Target, sarcosine oxidase subunit gamma from Alphaproteobacteria (possibly one domain of it): MSNLKLKPEPPIGFNKKSFGDLTLIEEDDFSIVSVSLSIDRLPAFKKFVLDNFKTNIPEVGKSKFTKNKNMRIIGLQPGQFFILFERNSHHPVNEIKNMFGNDLFYSDQSDSWSVITISGSTILNALERICQLDLSLENFKVNDAQRTSMEHIGVILIRVDKNEFLLFSPRSSCSSFFHALTTSAKNIL
Binder, a 67-residue minibinder, as it stands at the start: GKLYLDDDDDIVVAVDENGEIYDYPFADFLKIAENYEDAEAYDADGNEVSYEEFLALVAEYEELLLR

Backbone model:
């Protein structure tokens, strides 16, 4: 009989899987914070991010990686961003609020998503079987971040390097998404 | 003023003396760059660079776009 544990587990519970040149890693050392603001506050927000991070805010469907803070700002819709960053505390909203100020709306999204890194030379072969987007580098550039449907599951797909993507799936559907993803990864072997 | 290089969107983000923000495609920025001779400038990684180095970076990025 297995011992019950009080500590939370990653939502899917795999660590790493390989399929030829393709590698999947379940990410478990991050936090996600949603940042929302009214559209008329975007110029002030842009100026703040430029002043403090020396980087532009992303347009909708893009992301920006801020080297000096080791975080990714993801443009989801007008006035709505996700901040993906390394887990450092139990209070990720406070961390982001300390950086961005008190005049924005924050929500902890860390428990809403499963995050998988997929990497390797055959990545487009696997993803194109379950994704309708044109994932060629010309049409899905590094740092592009799109909401899309993959096997009827709403996911966020982010290219973080030429041969590396992040895949955000809802925790409620992440086991089904993982099955679809690994099935496609097996089929391209 | 301040100048930021955004190599993802292929623009210069300029902040003038009044705090107004302007986005310029690289080629358009090069036409008006003298308006920012005294600006603090930052490369695509957020490192401060000289105005002259900033112009050289913008020209280099613009040349790469033409290929």
């Amino acid at each position: 009989m297995s011992n019950l544990k009080l500590k939370p587990e990653p939502p899917i519970g795999f660590n790493k899987k390989s399929f030829g040149d393709l590698t999947l890693i379940e990410e478990d050392d991050f936090s996600i914070v949603s940042v929302s603001l009214s559209i008329d506050r975007l110029p002030a927000f842009k100026k703040f991010v430029l002043d403090n991070f020396k980087t532009n805010i992303p347009e909708v469907g893009k992301s920006k990686f801020t080297k000096n803070k080791n975080m990714r700002i993801i443009g989801l819709q007008p006035g709505q961003f996700f901040i993906l960053f390394e887990r450092n505390s139990h209070h990720p909203v406070n961390e982001i609020k300390n950086m961005f100020g008190n005049d924005l709306f924050y929500s902890d999204q860390s428990d809403s998503w499963s995050v998988i890194t997929i990497s390797g030379s055959t990545i487009l072969n696997a993803l194109e079987r379950i994704c309708q987007l044109d994932l060629s580098l010309e049409n899905f550039k590094v740092n592009d971040a799109q909401r899309t449907s993959m096997e009827h599951i709403g996911v966020i797909l982010i290219r973080v390097d030429k041969n590396e993507f992040l895949l955000f799936s809802p925790r409620s559907s992440c086991s089904s998404f993982f099955h679809a993803l690994t099935t496609s990864a097996k089929n391209i072997l | 003023g301040k100048l930021y290089l955004d190599d993802d969107d292929d623009i210069v983000v300029a902040v003038d003396e009044n705090g107004e923000i302007y986005d310029y495609p690289f080629a358009d920025f090069l036409k008006i760059a003298e308006n920012y001779e005294d600006a603090e400038a930052y490369d695509a990684d957020g490192n401060e660079v000289s105005y002259e180095e900033f112009l050289a970076l913008v020209a280099e990025y613009e040349e790469l776009l033409l290929r």

Every structure and every binding outcome described here is computed; nothing has been measured in a laboratory.

The target's site combines a helix, a strand and the loops around them. The helix supplies Lys46, Lys47, Leu50, Asp51 and Phe53. The strand runs from Lys62 to Thr66, and the loops add Lys54, Thr55, Asn56, Ile57, Glu59, Lys67 and Asn68, with Val142 to Asn143 nearby. The surface is rich in lysine, with a nonpolar patch at Leu50 and acidic spots at Asp51 and Glu59.

The binder meets it mainly with strands and loops. On its first strand, Lys2 forms a salt bridge with the target's Asp51, Tyr4 rests against Leu50 and Lys54, and Asp6 pairs with Lys64 and hydrogen-bonds to Asn56. In the loop that follows, Asp8 and Asp9 reach the target's lysines, though Asp9 also lies near Glu59, which has the same charge. Val13 and Ile21 cover Leu50, Asp23 pairs with Lys46, Tyr42 lies on Lys54, and Asp45 pairs with Lys67.

Each step below changes one or two binder residues and is compared with the reference, the best design so far.

## Step 1: D23W

Asp23 sits on the binder's third strand, where its negative charge forms a salt bridge with the target's Lys46. The substitution puts a large, neutral aromatic residue there.

The variant is predicted to bind far more weakly, so the starting design remains the reference. The model finds no reliable placement for Trp23, so no new contacts can be read. A likely reason is the loss of the charge that paired with Lys46.

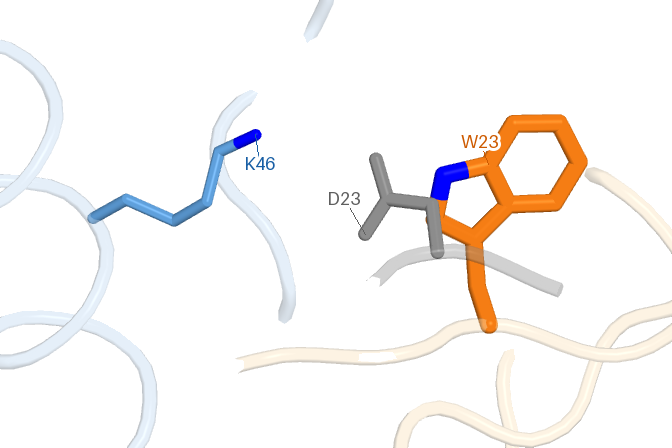
D23W on the binder, with the old side chain in gray, the new one in orange and the target's Lys46 in blue. These views use one predicted model apiece and draw its polar contacts as dashes; some don't hold up in repeat predictions, and the text doesn't count them.

## Step 2: I21E

Ile21, also on the third strand, lies against the target's Lys46, Lys47 and Leu50. Glutamate is acidic, which might appeal to the two lysines, but it is polar where isoleucine is not.

Far weaker binding is predicted, and the reference is unchanged. Again the variant has no dependable pose. It seems that a charged group is a poor substitute for a nonpolar one beside Leu50, even with lysines close by.

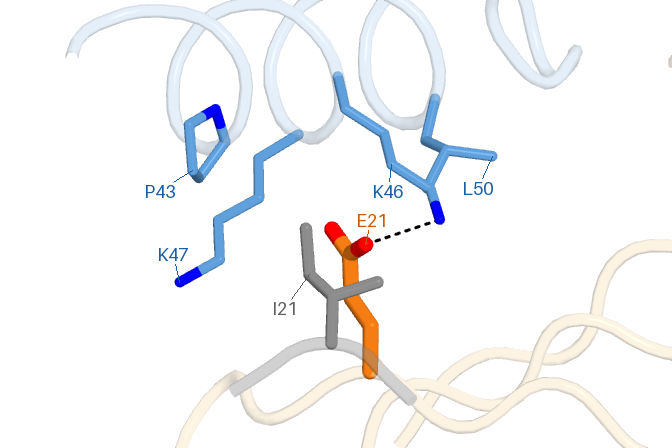
I21E on the binder, with the target's Pro43, Lys46, Lys47 and Leu50.

## Step 3: K2E/D6H

Both substitutions fall on the first strand. Lys2 forms a salt bridge with the target's Asp51; Asp6 forms one with Lys64 and a hydrogen bond to Asn56. K2E reverses a charge, and D6H replaces an acid with a histidine.

Together they give a variant that is predicted to bind far more weakly, and the reference stands. Its pose is too uncertain to show new contacts. Both changes probably disturb charge pairing, since Glu2 would face an acidic Asp51 and His6 lacks aspartate's negative charge, but the pair cannot be separated here.

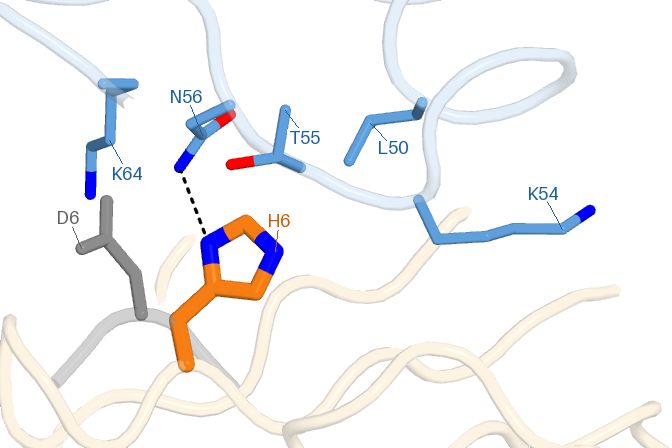
D6H on the binder, with the target's Leu50, Lys54, Thr55, Asn56 and Lys64.

## Step 4: Y42L

Tyr42, on the fourth strand, lies against the target's Lys54. Leucine keeps the position nonpolar but removes the aromatic ring.

The variant is predicted to bind more weakly, a plain drop rather than a collapse, and is not carried forward. Leu42 makes only slight contact with Lys54. Elsewhere, the backbone of Ala44 gains a hydrogen bond to Lys67, while Asp6 loses its hydrogen bond to Asn56. The smaller side chain probably covers less of the lysine than the ring did.

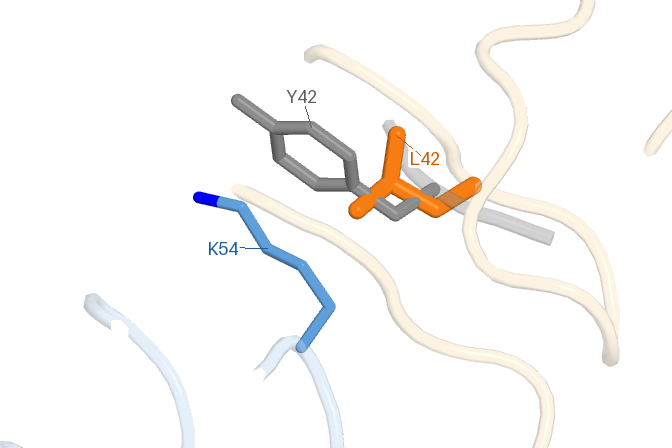
Y42L on the binder, with the target's Lys54.

## Step 5: D9K

Asp9 is in the loop after the first strand. It forms salt bridges with the target's Lys62 and Lys64, yet its charge also matches that of nearby Glu59. The substitution reverses that charge.

The result is predicted to bind more tightly, and D9K is carried into a new reference. Lys9 now lies against Glu59 and forms a salt bridge with it. Asp6 and Val13 both gain contact with Asn56, while Asp8 loses its hydrogen bond to Asn143 and Asp45 its salt bridge with Lys67. Replacing a like-charge clash with an attraction at Glu59 is the probable benefit, and it appears to outweigh the lost lysine pairs.

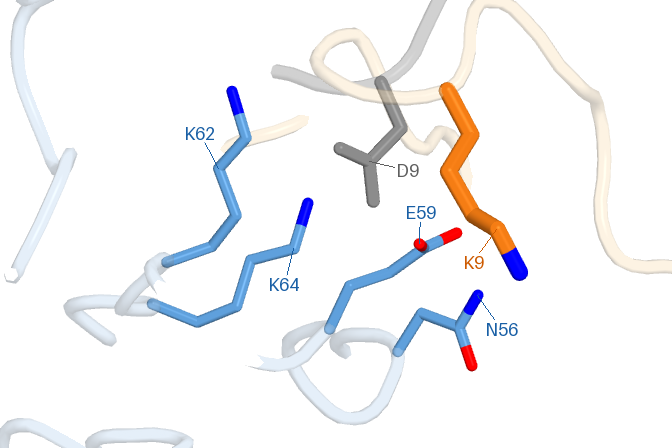
D9K on the binder, with the target's Asn56, Glu59, Lys62 and Lys64.

## Step 6: Y42W/D45Y

Tyr42 still lies against the target's Lys54. Asp45, in the loop beyond, now makes only glancing contact with Thr66 and Lys67. One substitution exchanges one aromatic residue for a larger one; the other turns an acid into a tyrosine.

With both in place, the design is predicted to bind more tightly than the reference, and both are kept. Trp42 holds the contact with Lys54. Tyr45 covers Phe65 and Lys67, and its backbone hydrogen-bonds to Thr66 and to the backbone of Lys67. Lys2 also no longer sits close to the like-charged Lys54. The new contacts are mostly at Tyr45, whose ring suits a neighbor like Phe65, but this step alone cannot divide the credit.

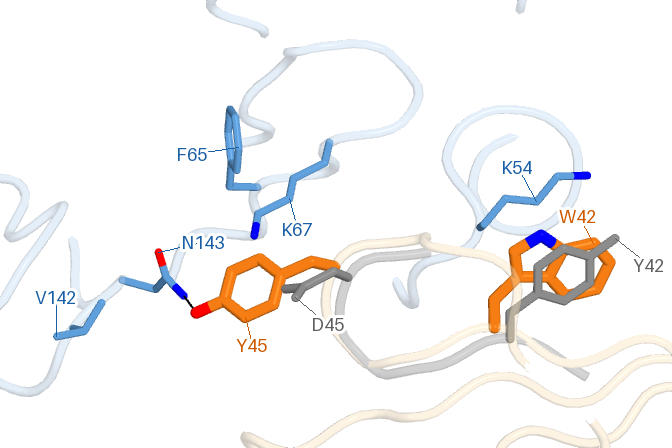
Y42W and D45Y on the binder, with the target's Lys54, Phe65, Lys67, Val142 and Asn143.

## Step 7: Y4W/W42T

Tyr4, on the first strand, lies against the target's Leu50 and Lys54, and Trp42 shares Lys54 with it. Here Tyr4 becomes the larger tryptophan, while Trp42 becomes a small, polar threonine.

This pair is predicted to bind far more weakly, leaving the reference in place. No trustworthy pose emerges. Losing the aromatic ring at position 42 is a reasonable suspect, given the milder predicted drop with leucine there, but Y4W may share the blame.

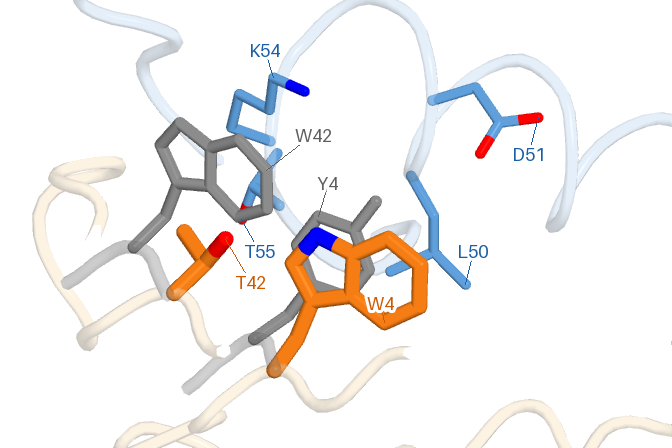
Y4W and W42T on the binder, with the target's Leu50, Asp51, Lys54 and Thr55.

## Step 8: D6S

Asp6 now does three things on the first strand: it pairs with the target's Lys64, hydrogen-bonds to Asn56 and lies against Asn56. Serine is smaller and uncharged, though still able to hydrogen-bond.

Predicted binding is far weaker, and Asp6 stays. The model cannot place Ser6 with confidence. As this is a single substitution, the effect belongs to position 6, and the missing negative charge opposite Lys64 is the likeliest cause.

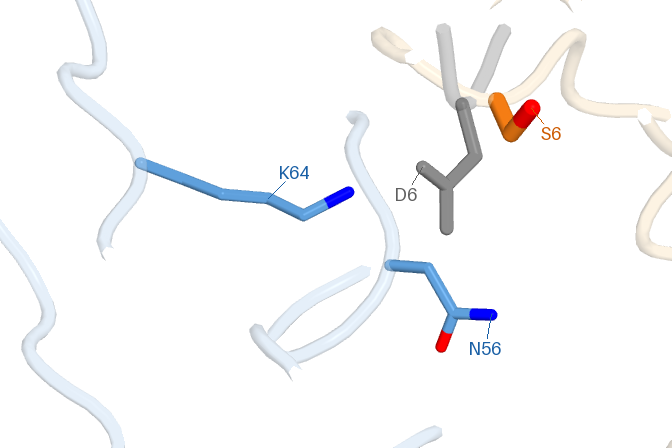
D6S on the binder, with the target's Asn56 and Lys64.

## Step 9: Y36F

Tyr36 is on the binder's first helix and has no lasting contact with the target. Phenylalanine differs from it only by lacking the hydroxyl group.

The variant is predicted to bind about as tightly as the reference, which is retained. Phe36 does not touch the target steadily either. Small shifts appear elsewhere: Lys2 again comes near the like-charged Lys54, and Ile21 gains contact with Lys46. A modest change away from the interface would be expected to matter little.

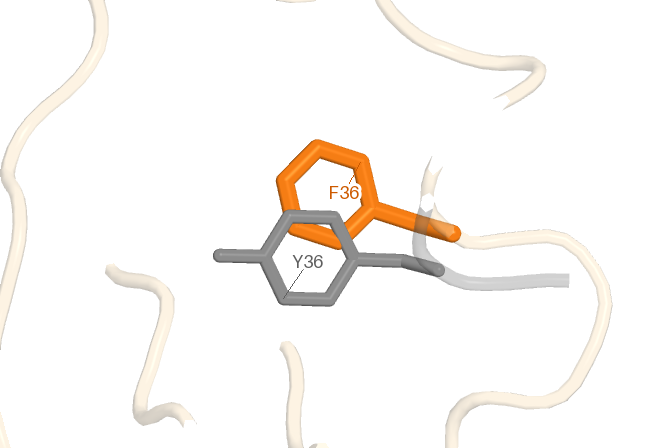
Y36F on the binder, with no target residue close enough to be drawn.

## Step 10: A44G

Ala44 lies in the loop between Trp42 and Tyr45, where it only grazes the target's Thr55 and Phe65. Glycine removes its one side-chain carbon.

The change is predicted to bind more tightly, and A44G joins the reference. Gly44 grazes the same two residues as before, so the contacts do not explain the gain. Glycine's greater backbone freedom may let the loop settle more comfortably, but that is only a possibility.

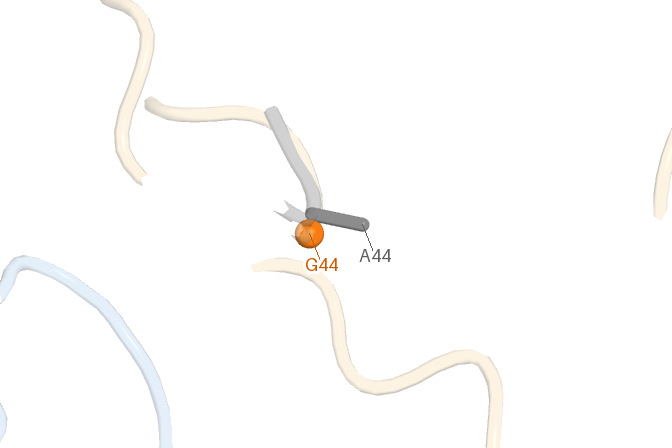
A44G on the binder, with no target residue close enough to be drawn.

## Step 11: D43L

Asp43 is next to Trp42 and makes only a faint contact with the target's Lys54. The substitution exchanges its negative charge for a nonpolar side chain.

A far weaker binder is predicted, and Asp43 remains in the reference. Leu43 has no reliable pose. Losing a negative charge near a lysine may contribute, but so faint a contact does not readily explain so large a drop.

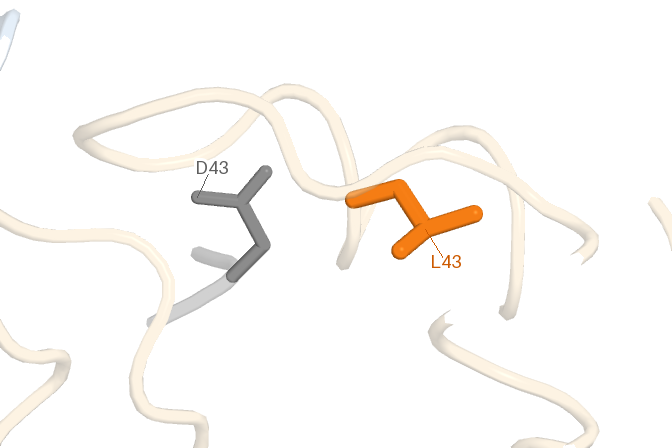
D43L on the binder, laid onto the earlier design's pose, with no target residue close enough to be drawn.

## Step 12: I21K/Y45E

In the current reference, Ile21 covers the target's Lys47 and Leu50. Tyr45 lies against Phe65 and Lys67, hydrogen-bonds to Asn143 and shares a backbone-to-backbone hydrogen bond with Lys67. Both positions now receive charged side chains, one basic and one acidic.

The double variant is predicted to bind far more weakly and is set aside. Neither new residue can be placed with confidence. Lys21 would bring positive charge toward Lys47 and Glu45 would lack an aromatic ring for Phe65, so either could be responsible.

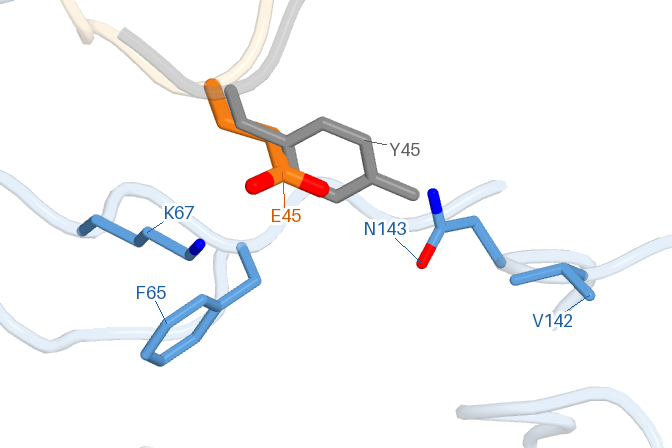
Y45E on the binder, with the target's Phe65, Lys67, Val142 and Asn143.

## Step 13: D6P/G46V

Asp6 still pairs with the target's Lys64 and contacts Asn56. Gly46, in the loop after Tyr45, lightly brushes Phe53, Lys54, Thr55, Thr66 and Asn68. Proline replaces the first and the bulkier valine the second.

Once more, the prediction is far weaker binding, and the reference holds. The variant's placement is uncertain. Pro6 cannot supply the charge that Asp6 offers Lys64, which fits the earlier result with serine, but the share due to G46V is unknown.

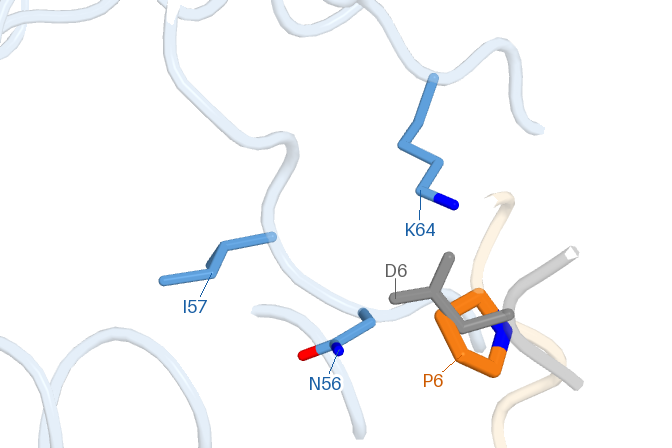
D6P on the binder, laid onto the earlier design's pose, with the target's Asn56, Ile57 and Lys64.

## Step 14: K9P/N47H

Lys9 lies against the target's Glu59, and Asn47, in the later loop, lies against Lys67. Proline removes the first residue's charge; histidine brings a ring to the second position.

This combination is predicted to bind far more weakly, so neither substitution is adopted. Pro9 still touches Glu59, but His47 has no steady contact. Asp8 shifts its salt bridge from Lys64 to Lys62, touching Lys62 and gaining a backbone hydrogen bond to Lys64, while Tyr45 loses Phe65 and Asn143. Removing the positive charge beside Glu59 may matter, though N47H is an equally open suspect.

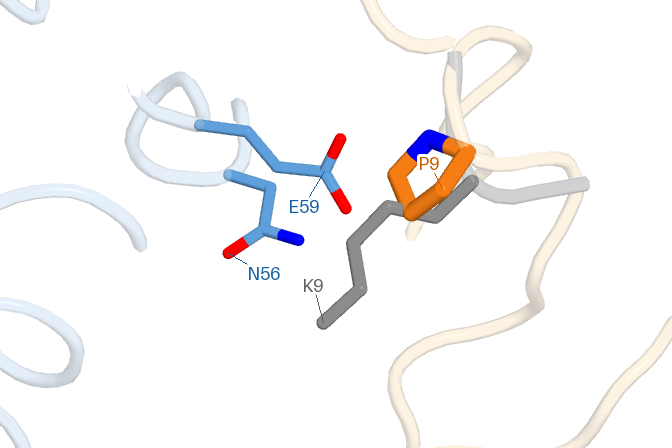
K9P on the binder, with the target's Asn56 and Glu59.

## Step 15: D7E/W42Y

Asp7, in the loop after the first strand, barely reaches the target's Lys64. Trp42 lies against Lys54. The first substitution lengthens an acid; the second restores the tyrosine that position 42 had at the start.

Taken together, they are predicted to leave binding about as tight as in the reference, which does not change. Glu7 still only grazes Lys64, and Tyr42 still covers Lys54. The charge at one position and the aromatic ring at the other are both preserved, which probably explains the small effect.

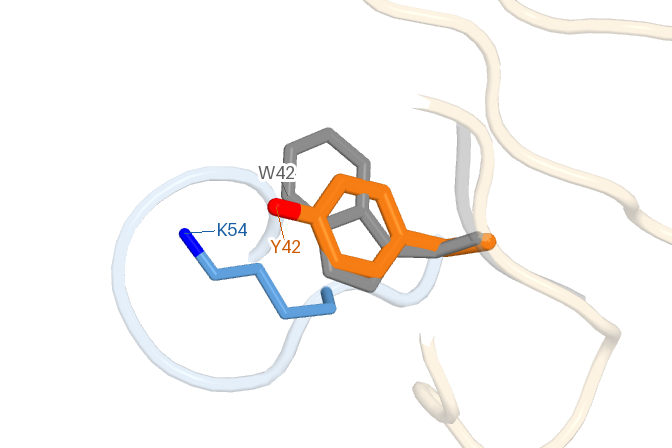
W42Y on the binder, with the target's Lys54.

## Step 16: Y4F/I11W

Tyr4 lies against the target's Leu50 and Lys54. Ile11, on the second strand, scarcely meets Asn56. Tyr4 loses its hydroxyl group, and Ile11 becomes a much larger aromatic residue.

The pair is predicted to bind far more weakly, and the reference is kept. Phe4 holds both of its predecessor's contacts, whereas Trp11 has no steady one. Tyr45 exchanges its hydrogen bond to Asn143 for a backbone one to Thr66, and Asn47 leaves Lys67. Trp11's bulk may be hard to accommodate, but these contacts do not settle which substitution is at fault.

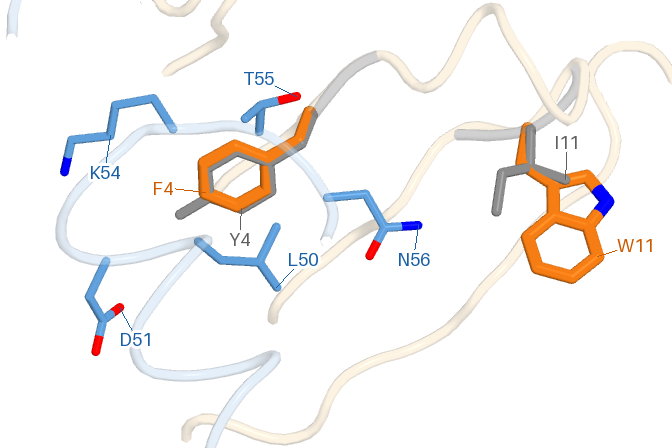
Y4F and I11W on the binder, with the target's Leu50, Asp51, Lys54, Thr55 and Asn56.

## Step 17: D7E

Asp7 returns, this time by itself, with its slight contact to the target's Lys64. Glutamate has the same charge on a longer side chain.

Binding is predicted to be about as tight as in the reference, and Asp7 is retained. Glu7 touches Lys64 just as lightly, and keeping the charge likely keeps the effect small. Since D7E does little alone, W42Y probably added little in the earlier pair either.

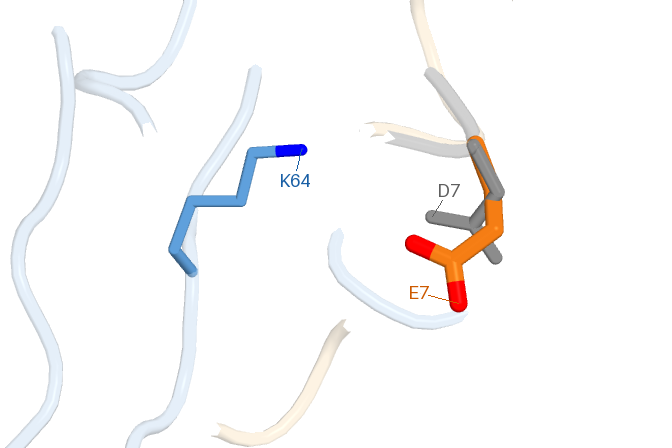
D7E on the binder, with the target's Lys64.

## Step 18: D8Y/Y45R

Asp8 forms a salt bridge with the target's Lys64. Tyr45 covers Phe65 and Lys67, hydrogen-bonds to Asn143 and pairs with Lys67 backbone to backbone. Tyrosine replaces the acid, and arginine replaces the tyrosine.

The variant is predicted to bind far more weakly and is not carried forward. Tyr8 is not idle: it lies against Lys64 and Asn143 and hydrogen-bonds to Asn143 and to the backbone of Val142. Arg45 keeps only the backbone pairing with Lys67. Gly44 gains a backbone hydrogen bond to Thr55, while Asn47 loses Lys67. Removing an acid and adding a base on a lysine-rich surface is a plausible cause, but the two effects remain entangled.

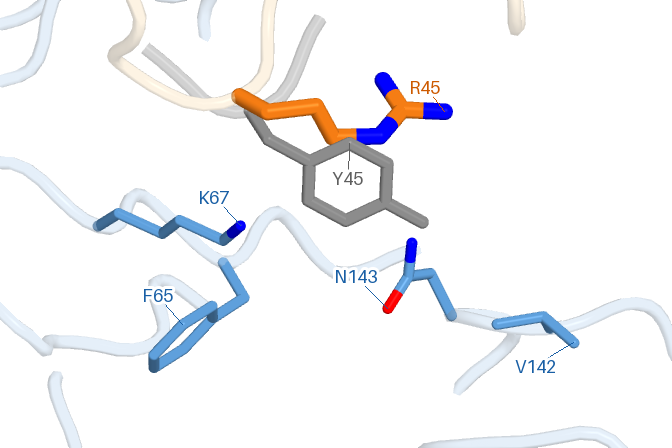
Y45R on the binder, with the target's Phe65, Lys67, Val142 and Asn143.

## The final design

The best design is the reference from step 10, carrying D9K, Y42W, A44G and D45Y. It is predicted to bind far more tightly than the starting design, and its modelled interface is confident.

Final binder: GKLYLDDDKDIVVAVDENGEIYDYPFADFLKIAENYEDAEAWDGYGNEVSYEEFLALVAEYEELLLR

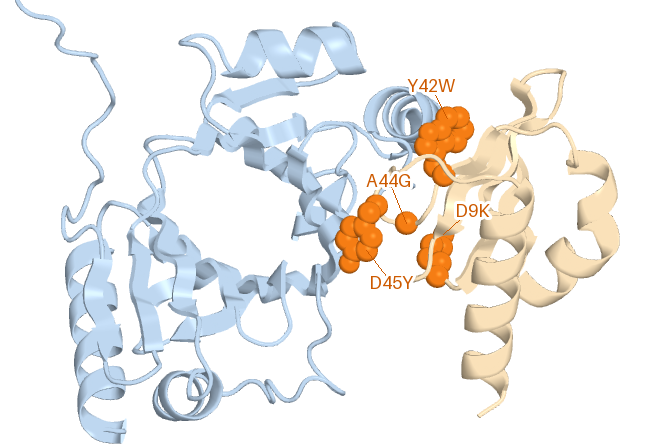
The whole final complex, with the target in pale blue, the binder in pale orange and the side chains that differ from the start as orange spheres.

## What this target wants from a binder

The predictions favor a binder that matches charge closely around a small nonpolar center. Position 6 needs an acid facing the target's Lys64: serine alone is predicted to be far weaker, and histidine and proline, each tested with a partner, agree. Asp23 opposite Lys46 also looks important, though only tryptophan was tried. Asp8 is probably best left acidic, but its one test was shared. At position 7, aspartate and glutamate appear interchangeable.

The acidic spot at Glu59 calls for the opposite charge, and lysine at position 9 is favored over aspartate. Proline there came with another change, so its own effect is unclear. Lys2 facing Asp51 follows the same logic, without a test of its own.

Position 21 needs a nonpolar side chain over Leu50. Glutamate alone is predicted to be far weaker, and lysine fared no better in a pair. Position 42 favors an aromatic ring over Lys54; tyrosine and tryptophan seem nearly equivalent, and leucine is weaker. Tyrosine at position 45 is favored beside Phe65 and Lys67, although every change there came with another. Tyr4 contacts Leu50 and Lys54, but its tests leave its exact needs open.

In the loop, glycine at position 44 is favored over alanine for reasons the contacts do not show, and Asp43 is best left alone despite its faint contact. The main things to avoid are removing acids that face lysines, placing charge over Leu50, and judging a position only by how much it touches.